Designing a minibinder against the manganese transport regulator from Bacillota

Target sequence: MKIGESKEDYLEAAYVLKRQKGYVRNSMLSDYLNYSKASVSVAVRGLLADGYVIKDRYGSIELTEEGRKIAKKIYARHVLLEEFLRRIGVSSETANHDACRMEHTISEESYKKIQELVRKMKEENTLNEEMKLTN

Starting binder sequence: SARERLREAIQRRLGEAFVDLLDADDDTIDAFFDSMFSLKRELDAVAASGDSGAEEARRLRRIRRRMNAVERRAERLARERERRRQ

Structure prediction before any mutation:
């Protein structure tokens, strides 16, 4: 993974926006990420040049297969890290914000350990709920 | 509000359901995320429509039922993967 943290933000945003809105334009990335229009323009040109995105005939941004692979990996990390933070008592808004920051920097080793921990937390919680419901 | 509570529930419950899919293949994870975003889009459409009263309630109930279905599918896939393991 050689892509920088900033580029990962753009790819993840494109992944989310496409699924949430059906299309992606530079102005939507600017609003979603709270980055200047100039910064977005420069970044999108770089992603085009690197083969992570293309433009369709309407000017919308589409992820290439390689761009989608990176975006999905980062988004999956976001979902898992947000769930972890929620389970340890972090508020929903803070969990979302912190997951956004952690998803780029966390090592694969640490991420895998958190996955295992969250899985165990869910299993333990399910057993406790079953005991309460079954008398 | 009911919309805000459902938005929070979608995020929370589908985050919990994703834990069942951590080792799933890419196609399964893609389908799960597509389903999750479809729910979020429908909720946004309800908010944007200005619907109120009974109309809003009906749409929110439909979204809630679809959320439950997404969760049950994730659980089923997790149990199927469990059976293939020791």
């Amino acid at each position: 993974m050689k892509i920088g943290e900033s580029k990962e933000d753009y790819l993840e945003a494109a992944y989310v926006l496409k699924r949430q809105k059906g299309y992606v334009r530079n102005s939507m990335l600017s609003d979603y990420l709270n980055y200047s229009k100039a910064s977005v323009s420069v970044a999108v040109r770089g992603l085009l040049a690197d083969g992570y995105v293309i433009k369709d005939r309407y000017g919308s941004i589409e992820l290439t297969e390689e761009g989608r692979k990176i975006a999905k990996k980062i988004y999956a990390r976001h979902v898992l890290l947000e769930e972890f933070l929620r389970r340890i008592g972090v508020s929903s808004e803070t969990a979302n914000h912190d997951a956004c920051r952690m998803e780029h920097t966390i090592s694969e080793e640490s991420y895998k350990k958190i996955q295992e921990l969250v899985r165990k937390m869910k299993e333990e919680n399910t057993l406790n709920e079953e005991m309460k419901l079954t008398n | 509000s009911a919309r805000e509570r459902l938005r929070e529930a979608i995020q929370r419950r589908l985050g919990e359901a994703f834990v069942d899919l951590l080792d799933a293949d890419d196609d399964t994870i893609d389908a799960f995320f597509d389903s999750m975003f479809s729910l979020k889009r429908e909720l946004d459409a309800v908010a944007a429509s200005g619907d109120s009263g009974a109309e809003e309630a009906r749409r929110l109930r439909r979204i809630r039922r679809r959320m439950n279905a997404v969760e049950r599918r994730a659980e089923r896939l997790a149990r199927e993967r469990e059976r293939r393991r020791q």

All structures and outcomes here are computed rather than measured, so read every effect on binding as a prediction.

1. The starting binder is the first reference, the design to beat. Does swapping its glycine 15 to histidine, glutamate 16 to tyrosine, aspartate 20 to glutamine and phenylalanine 33 to isoleucine improve binding? Gly15 grazes target Val79 and Glu83, Glu16 and Asp20 form salt bridges with target Arg86 and Lys122 respectively, and Phe33 rests on target Tyr75 and Ala76. Result: No, predicted binding is far worse. The variant cannot be placed reliably on the target. Lost charge pairing may contribute, but no single swap can be blamed.

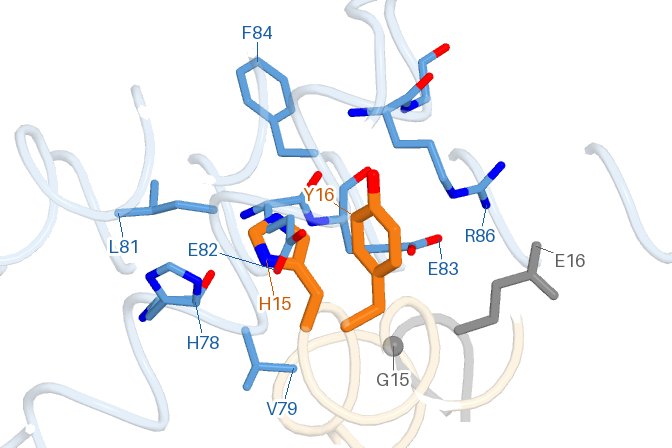
Glutamate 16 to tyrosine and glycine 15 to histidine, overlaid on the earlier pose near target Val79, Glu83 and Arg86, with old side chains gray, new ones orange and target residues blue. These views use one predicted model apiece and draw its polar contacts as dashes; the text follows the consensus of the predictions, so the two can differ.

2. Is there any penalty for swapping binder glutamate 16 to glutamine, aspartate 20 to arginine, serine 38 to alanine and arginine 59 to glutamine? The acids pair with target Arg86 and Lys122; the others make no lasting contact. Result: Yes, a large predicted penalty. Gln16 hydrogen-bonds to target Glu83, but the salt bridges vanish. Arg20 brings positive charge near target Arg119 and Lys122, probably an unfavorable match.

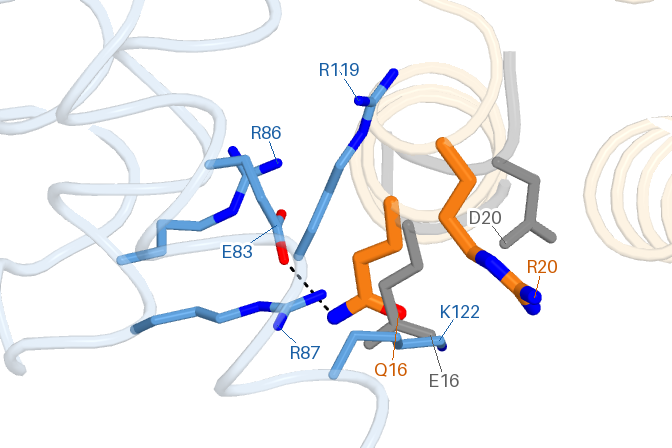
Glutamate 16 to glutamine and aspartate 20 to arginine, with target Glu83, Arg86, Arg119 and Lys122.

3. Is swapping binder glutamine 11 to aspartate, glutamate 16 to tryptophan, leucine 22 to proline and methionine 36 to phenylalanine affinity-enhancing, affinity-reducing or neutral? Gln11 hydrogen-bonds to target Glu82, Glu16 pairs with target Arg86, Leu22 lies against target Leu80 and Gln115, and Met36 has no regular partner. Result: Affinity-reducing, as modelled. Trp16 spreads over target Glu83, Arg87 and Lys122, but Asp11 and Phe36 only skim the target and Pro22 loses contact. The losses seem to outweigh the new packing.

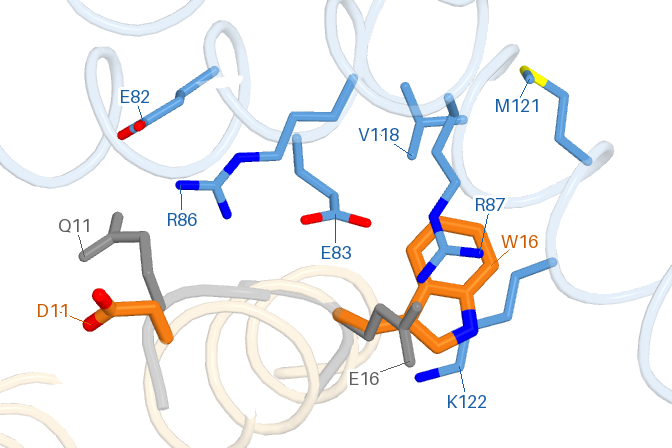
Glutamate 16 to tryptophan and glutamine 11 to aspartate, with target Glu82, Glu83, Arg86 and Lys122.

4. Binder Phe37 nestles among target Val16, Arg19, Gln20 and Tyr75. Is binding enhanced by swapping phenylalanine 37 to tyrosine? Result: No, predicted binding is greatly diminished, and no dependable complex emerges. Tyrosine adds only a hydroxyl, so this site may lack the room or the hydrogen-bond partner for it.

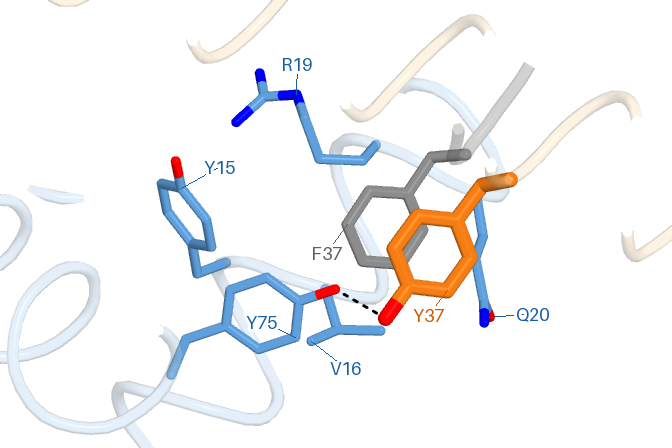
Phenylalanine 37 to tyrosine, with target Val16, Arg19, Gln20 and Tyr75.

5. Binder Lys40 just brushes target Tyr75. Does swapping lysine 40 to leucine make the design bind better? Result: No, it is predicted to bind worse. Leu40 makes no consistent contact, and so small a change in contacts does not explain the decline.

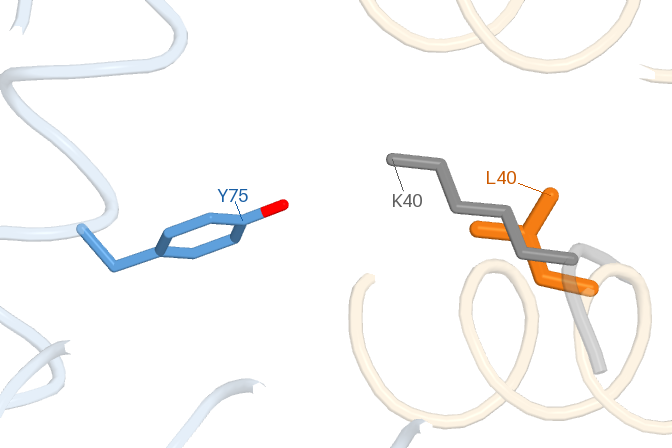
Lysine 40 to leucine, with target Tyr75.

6. Any penalty for swapping binder leucine 6 to valine, glutamine 11 to serine, glutamate 16 to serine and phenylalanine 18 to tyrosine? Leu6 is off the interface, Gln11 hydrogen-bonds to target Glu82, Glu16 pairs with target Arg86 but sits near target Glu83, and Phe18 covers target Ala76, Val79 and Leu80. Result: None; it is a predicted bonus, and all four swaps enter the reference. Ser11 hydrogen-bonds to target Arg86, Tyr18 rests on target Val79, and Val6 stays clear. Ser16 hydrogen-bonds to target Arg87 and makes backbone hydrogen bonds with target Glu83 and Lys122. Relieving repulsion between the glutamates may help, though this round isolates no swap.

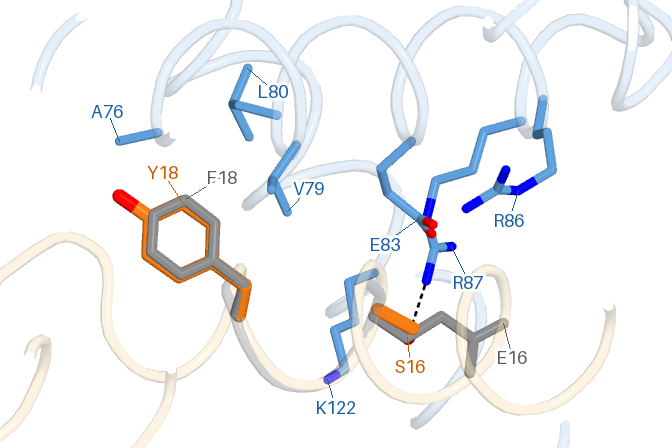
Glutamate 16 to serine and phenylalanine 18 to tyrosine, with target Val79, Glu83, Arg87 and Lys122.

7. Is swapping binder glycine 15 to proline, leucine 22 to proline, phenylalanine 37 to glutamine and lysine 40 to leucine affinity-enhancing, affinity-reducing or neutral? Gly15 and Lys40 make glancing contacts, Leu22 meets target Leu80, Gln115 and Arg119, and Phe37 occupies the patch around target Val16 and Tyr75. Result: Strongly affinity-reducing in the prediction, with no credible bound arrangement. Likely causes include lost hydrophobic packing and a proline disturbing the binder's first helix.

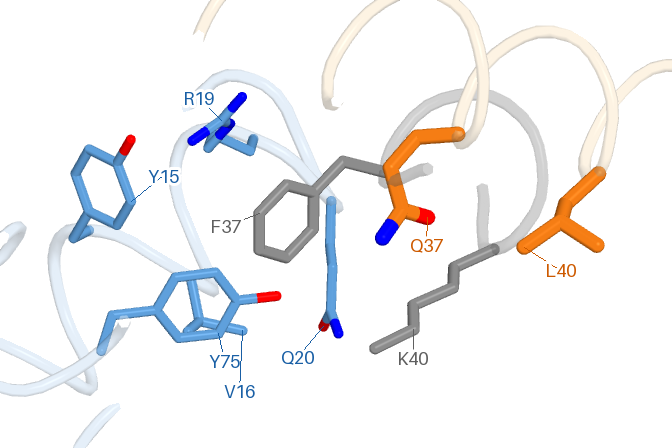
Phenylalanine 37 to glutamine and lysine 40 to leucine, with target Val16, Gln20 and Tyr75.

8. Met67, in the binder's third helix, makes no sustained target contact. Is binding enhanced by swapping methionine 67 to leucine? Result: Yes, predicted binding is enhanced, and this becomes the reference. Leu67 also stays off the interface. Elsewhere, binder Leu14 and Tyr18 gain packing against target Val79 and Ala76 respectively, binder Ser16 adds a hydrogen bond to target Lys122, and binder Met36 leaves target Tyr75. The effect appears indirect, perhaps through how the binder's helices settle together.

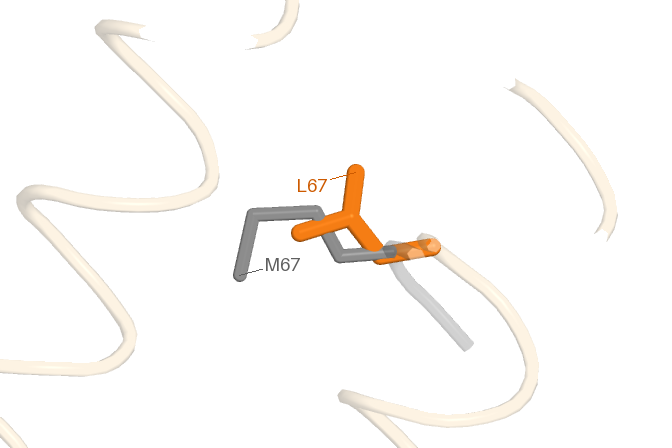
Methionine 67 to leucine, with no target residue near enough to draw.

9. Binder Arg12 leans on target Arg86, although both are positive. Does swapping arginine 12 to aspartate improve binding? Result: No, predicted binding stays about the same, and the reference keeps arginine. Asp12 forms a salt bridge with target Arg86, but that may merely offset the packing lost with the longer side chain.

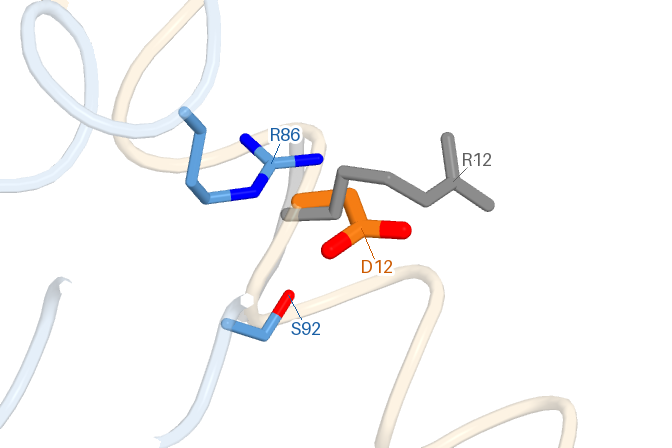
Arginine 12 to aspartate, with target Arg86 and Ser92.

10. Asp23, in a binder loop, forms a salt bridge with target Arg119. Any penalty for swapping aspartate 23 to serine? Result: None predicted, and no bonus either, so the reference stands. Ser23 loses contact, while binder Asp20 gains packing against target Lys122. The bridge seems dispensable, perhaps because water competes for these charges.

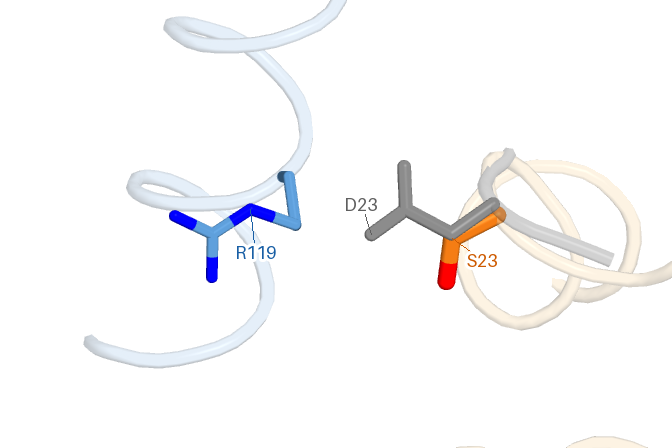
Aspartate 23 to serine, with target Arg119.

11. Binder Leu14 sits against target Val79. How would you classify leucine 14 to histidine: affinity-enhancing, affinity-reducing or neutral? Result: Affinity-reducing, by prediction. His14 keeps that contact and adds a hydrogen bond to target Tyr75, so contacts alone do not explain the loss. Partly burying a polar ring may cost more than the bond returns.

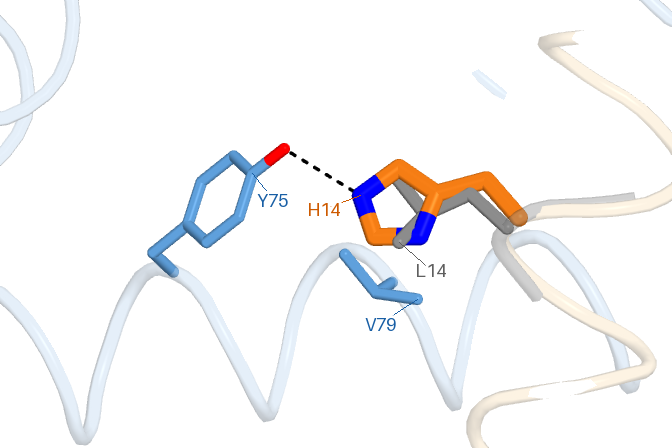
Leucine 14 to histidine, with target Tyr75 and Val79.

12. Binder Asp44 scarcely reaches target Gln20 and Lys21. Is binding enhanced by swapping aspartate 44 to glutamate? Result: No, predicted binding is essentially unaltered, and the swap is dropped. The longer Glu44 forms a salt bridge with target Lys21, but a flexible pair at the interface's edge probably adds little.

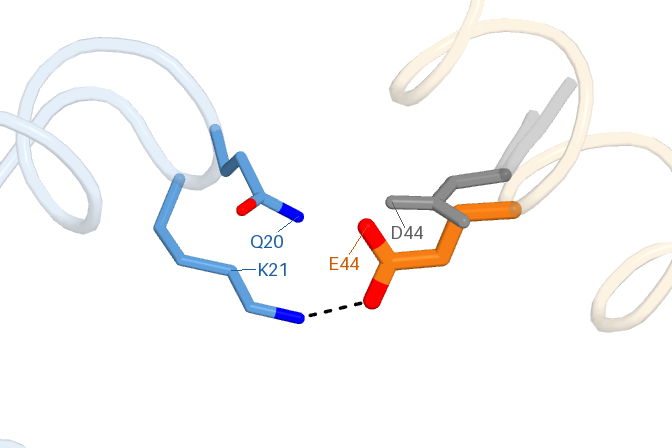
Aspartate 44 to glutamate, with target Gln20 and Lys21.

13. Binder Ser16 shares hydrogen bonds with target Glu83, Arg87 and Lys122. Does swapping serine 16 to glutamine make the design bind better? Result: No, it is predicted to bind far worse. Gln16 keeps the backbone bonds and presses against target Glu83, but the side-chain bonds to target Arg87 and Lys122 disappear, and binder Tyr18 leaves target Ala76. Serine's short reach apparently suits this polar cluster better.

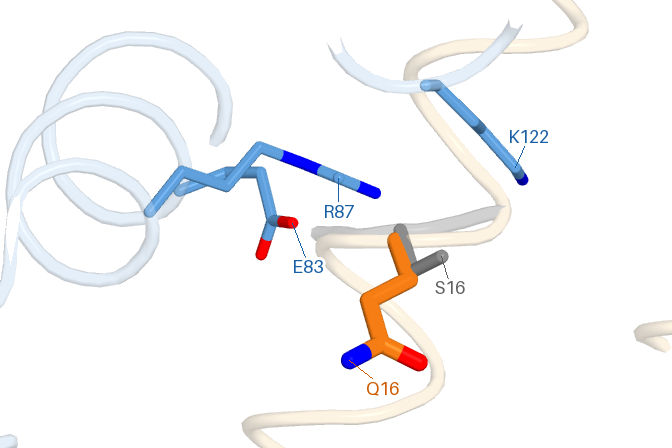
Serine 16 to glutamine, with target Glu83, Arg87 and Lys122.

14. Binder Ala17 lightly contacts target Lys122. Any penalty for swapping alanine 17 to leucine? Result: Yes, a large predicted penalty. With no trustworthy complex to inspect, the cause is uncertain, but extra bulk may keep the binder's first helix from approaching closely.

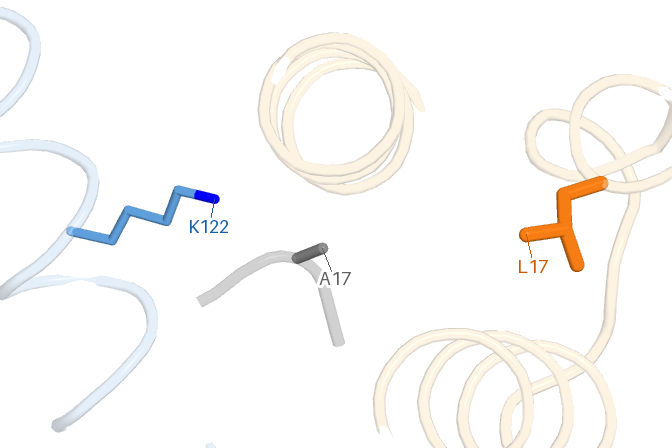
Alanine 17 to leucine, overlaid on the earlier pose beside target Lys122.

15. Is swapping binder arginine 7 to glutamate, aspartate 26 to proline, serine 52 to glycine and glycine 53 to proline affinity-enhancing, affinity-reducing or neutral? Only Asp26 consistently engages the target, through a salt bridge and a backbone hydrogen bond with its Lys72. Result: Sharply affinity-reducing, as computed. None of the new residues holds a contact, binder Asp30 loses target Arg68, and packing against target Ala76 and Val79 thins. Losing Asp26 is a plausible cause, though either proline could also distort the fold.

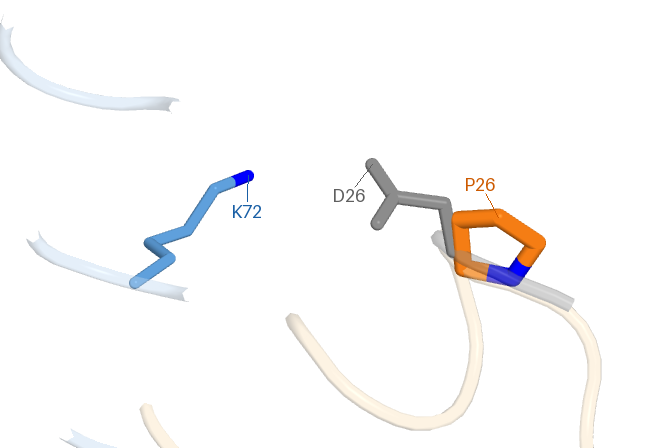
Aspartate 26 to proline, with target Lys72.

16. Is binding enhanced by swapping binder tyrosine 18 to valine, valine 19 to isoleucine, aspartate 26 to histidine and aspartate 30 to methionine? Tyr18 covers target Ala76, Val79 and Leu80, and Val19 meets target Val118, Arg119 and Lys122. Both aspartates pair with target Lys72, and Asp30 also with target Arg68. Result: No, predicted binding is severely diminished, and the binder's placement is unresolved. Removing an aromatic ring and complementary charges together probably takes away too much.

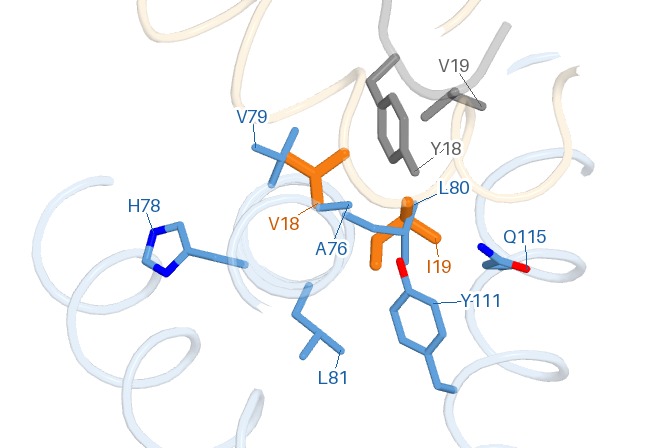
Tyrosine 18 to valine and valine 19 to isoleucine, overlaid on the earlier pose near target Ala76, Val79 and Leu80.

17. Leu22 reaches from a binder loop to target Leu80, Gln115 and Arg119. Does swapping leucine 22 to proline alone improve binding? Result: No, predicted binding falls steeply. Pro22 makes no stable contact, and binder Leu14 slips off target Val79. Proline likely lacks the reach and may reshape the loop.

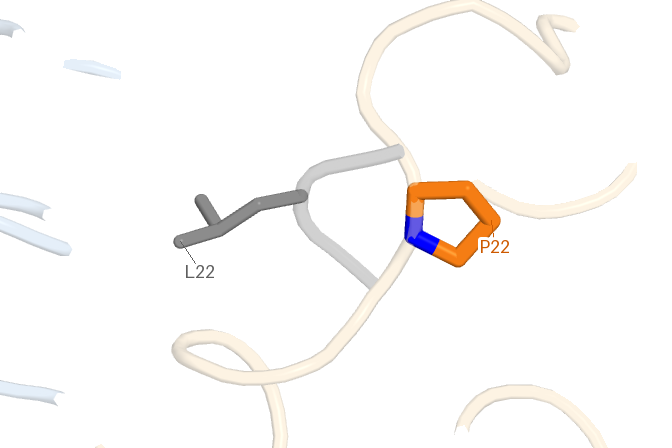
Leucine 22 to proline, with the old binder overlaid on the new pose and no target residue near enough to draw.

18. Binder Tyr18 lies across target Ala76, Val79 and Leu80. Any penalty for swapping tyrosine 18 to valine alone? Result: Yes, a heavy predicted penalty. Val18 loses the patch. Binder Val19 picks up target Leu80, Glu83 and Gln115, but binder Leu14 loses packing and Ser16 loses hydrogen bonds. Valine seems too short to replace the ring, letting the helix shift.

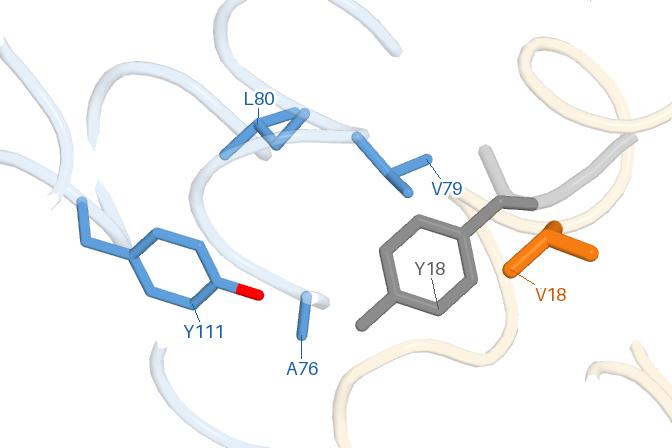
Tyrosine 18 to valine, with target Ala76, Val79, Leu80 and Tyr111.

The best design comes from round 8 and is predicted to bind far better than the start, with a confidently modelled interface. It carries leucine 6 to valine, glutamine 11 to serine, glutamate 16 to serine, phenylalanine 18 to tyrosine and methionine 67 to leucine.

Final binder sequence: SARERVREAISRRLGSAYVDLLDADDDTIDAFFDSMFSLKRELDAVAASGDSGAEEARRLRRIRRRLNAVERRAERLARERERRRQ

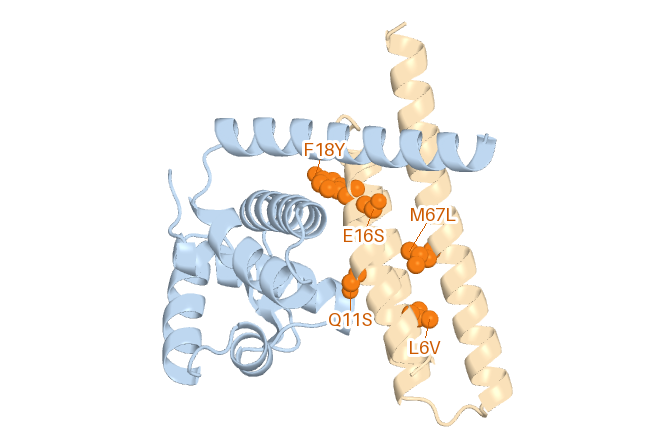
The whole final complex, with the target pale blue, the binder pale orange and side chains that differ from the start as orange spheres.

The predictions favor a binder that covers the target's hydrophobic Ala76, Val79 and Leu80 with an aromatic ring at binder position 18 and leucines at 14 and 22. They also favor phenylalanine at binder position 37 against target Val16 and Tyr75, a small hydrogen-bonding serine at 16, a small residue at 17 and, away from the interface, leucine at 67. Binder Val19 and Phe33 add packing, while Asp20, Asp26, Asp30 and Asp34 meet the target's positive Lys122, Lys72, Arg68 and Arg19, although none of these was swapped alone.

In the binder, the predictions argue against extra bulk at 16 or 17, histidine at 14, valine at 18, proline at 22, tyrosine at 37 and leucine at 40. Adding a salt bridge at 12 or 44, or removing the one at 23, changes little, so they favor preserving close fit over collecting more charge pairs.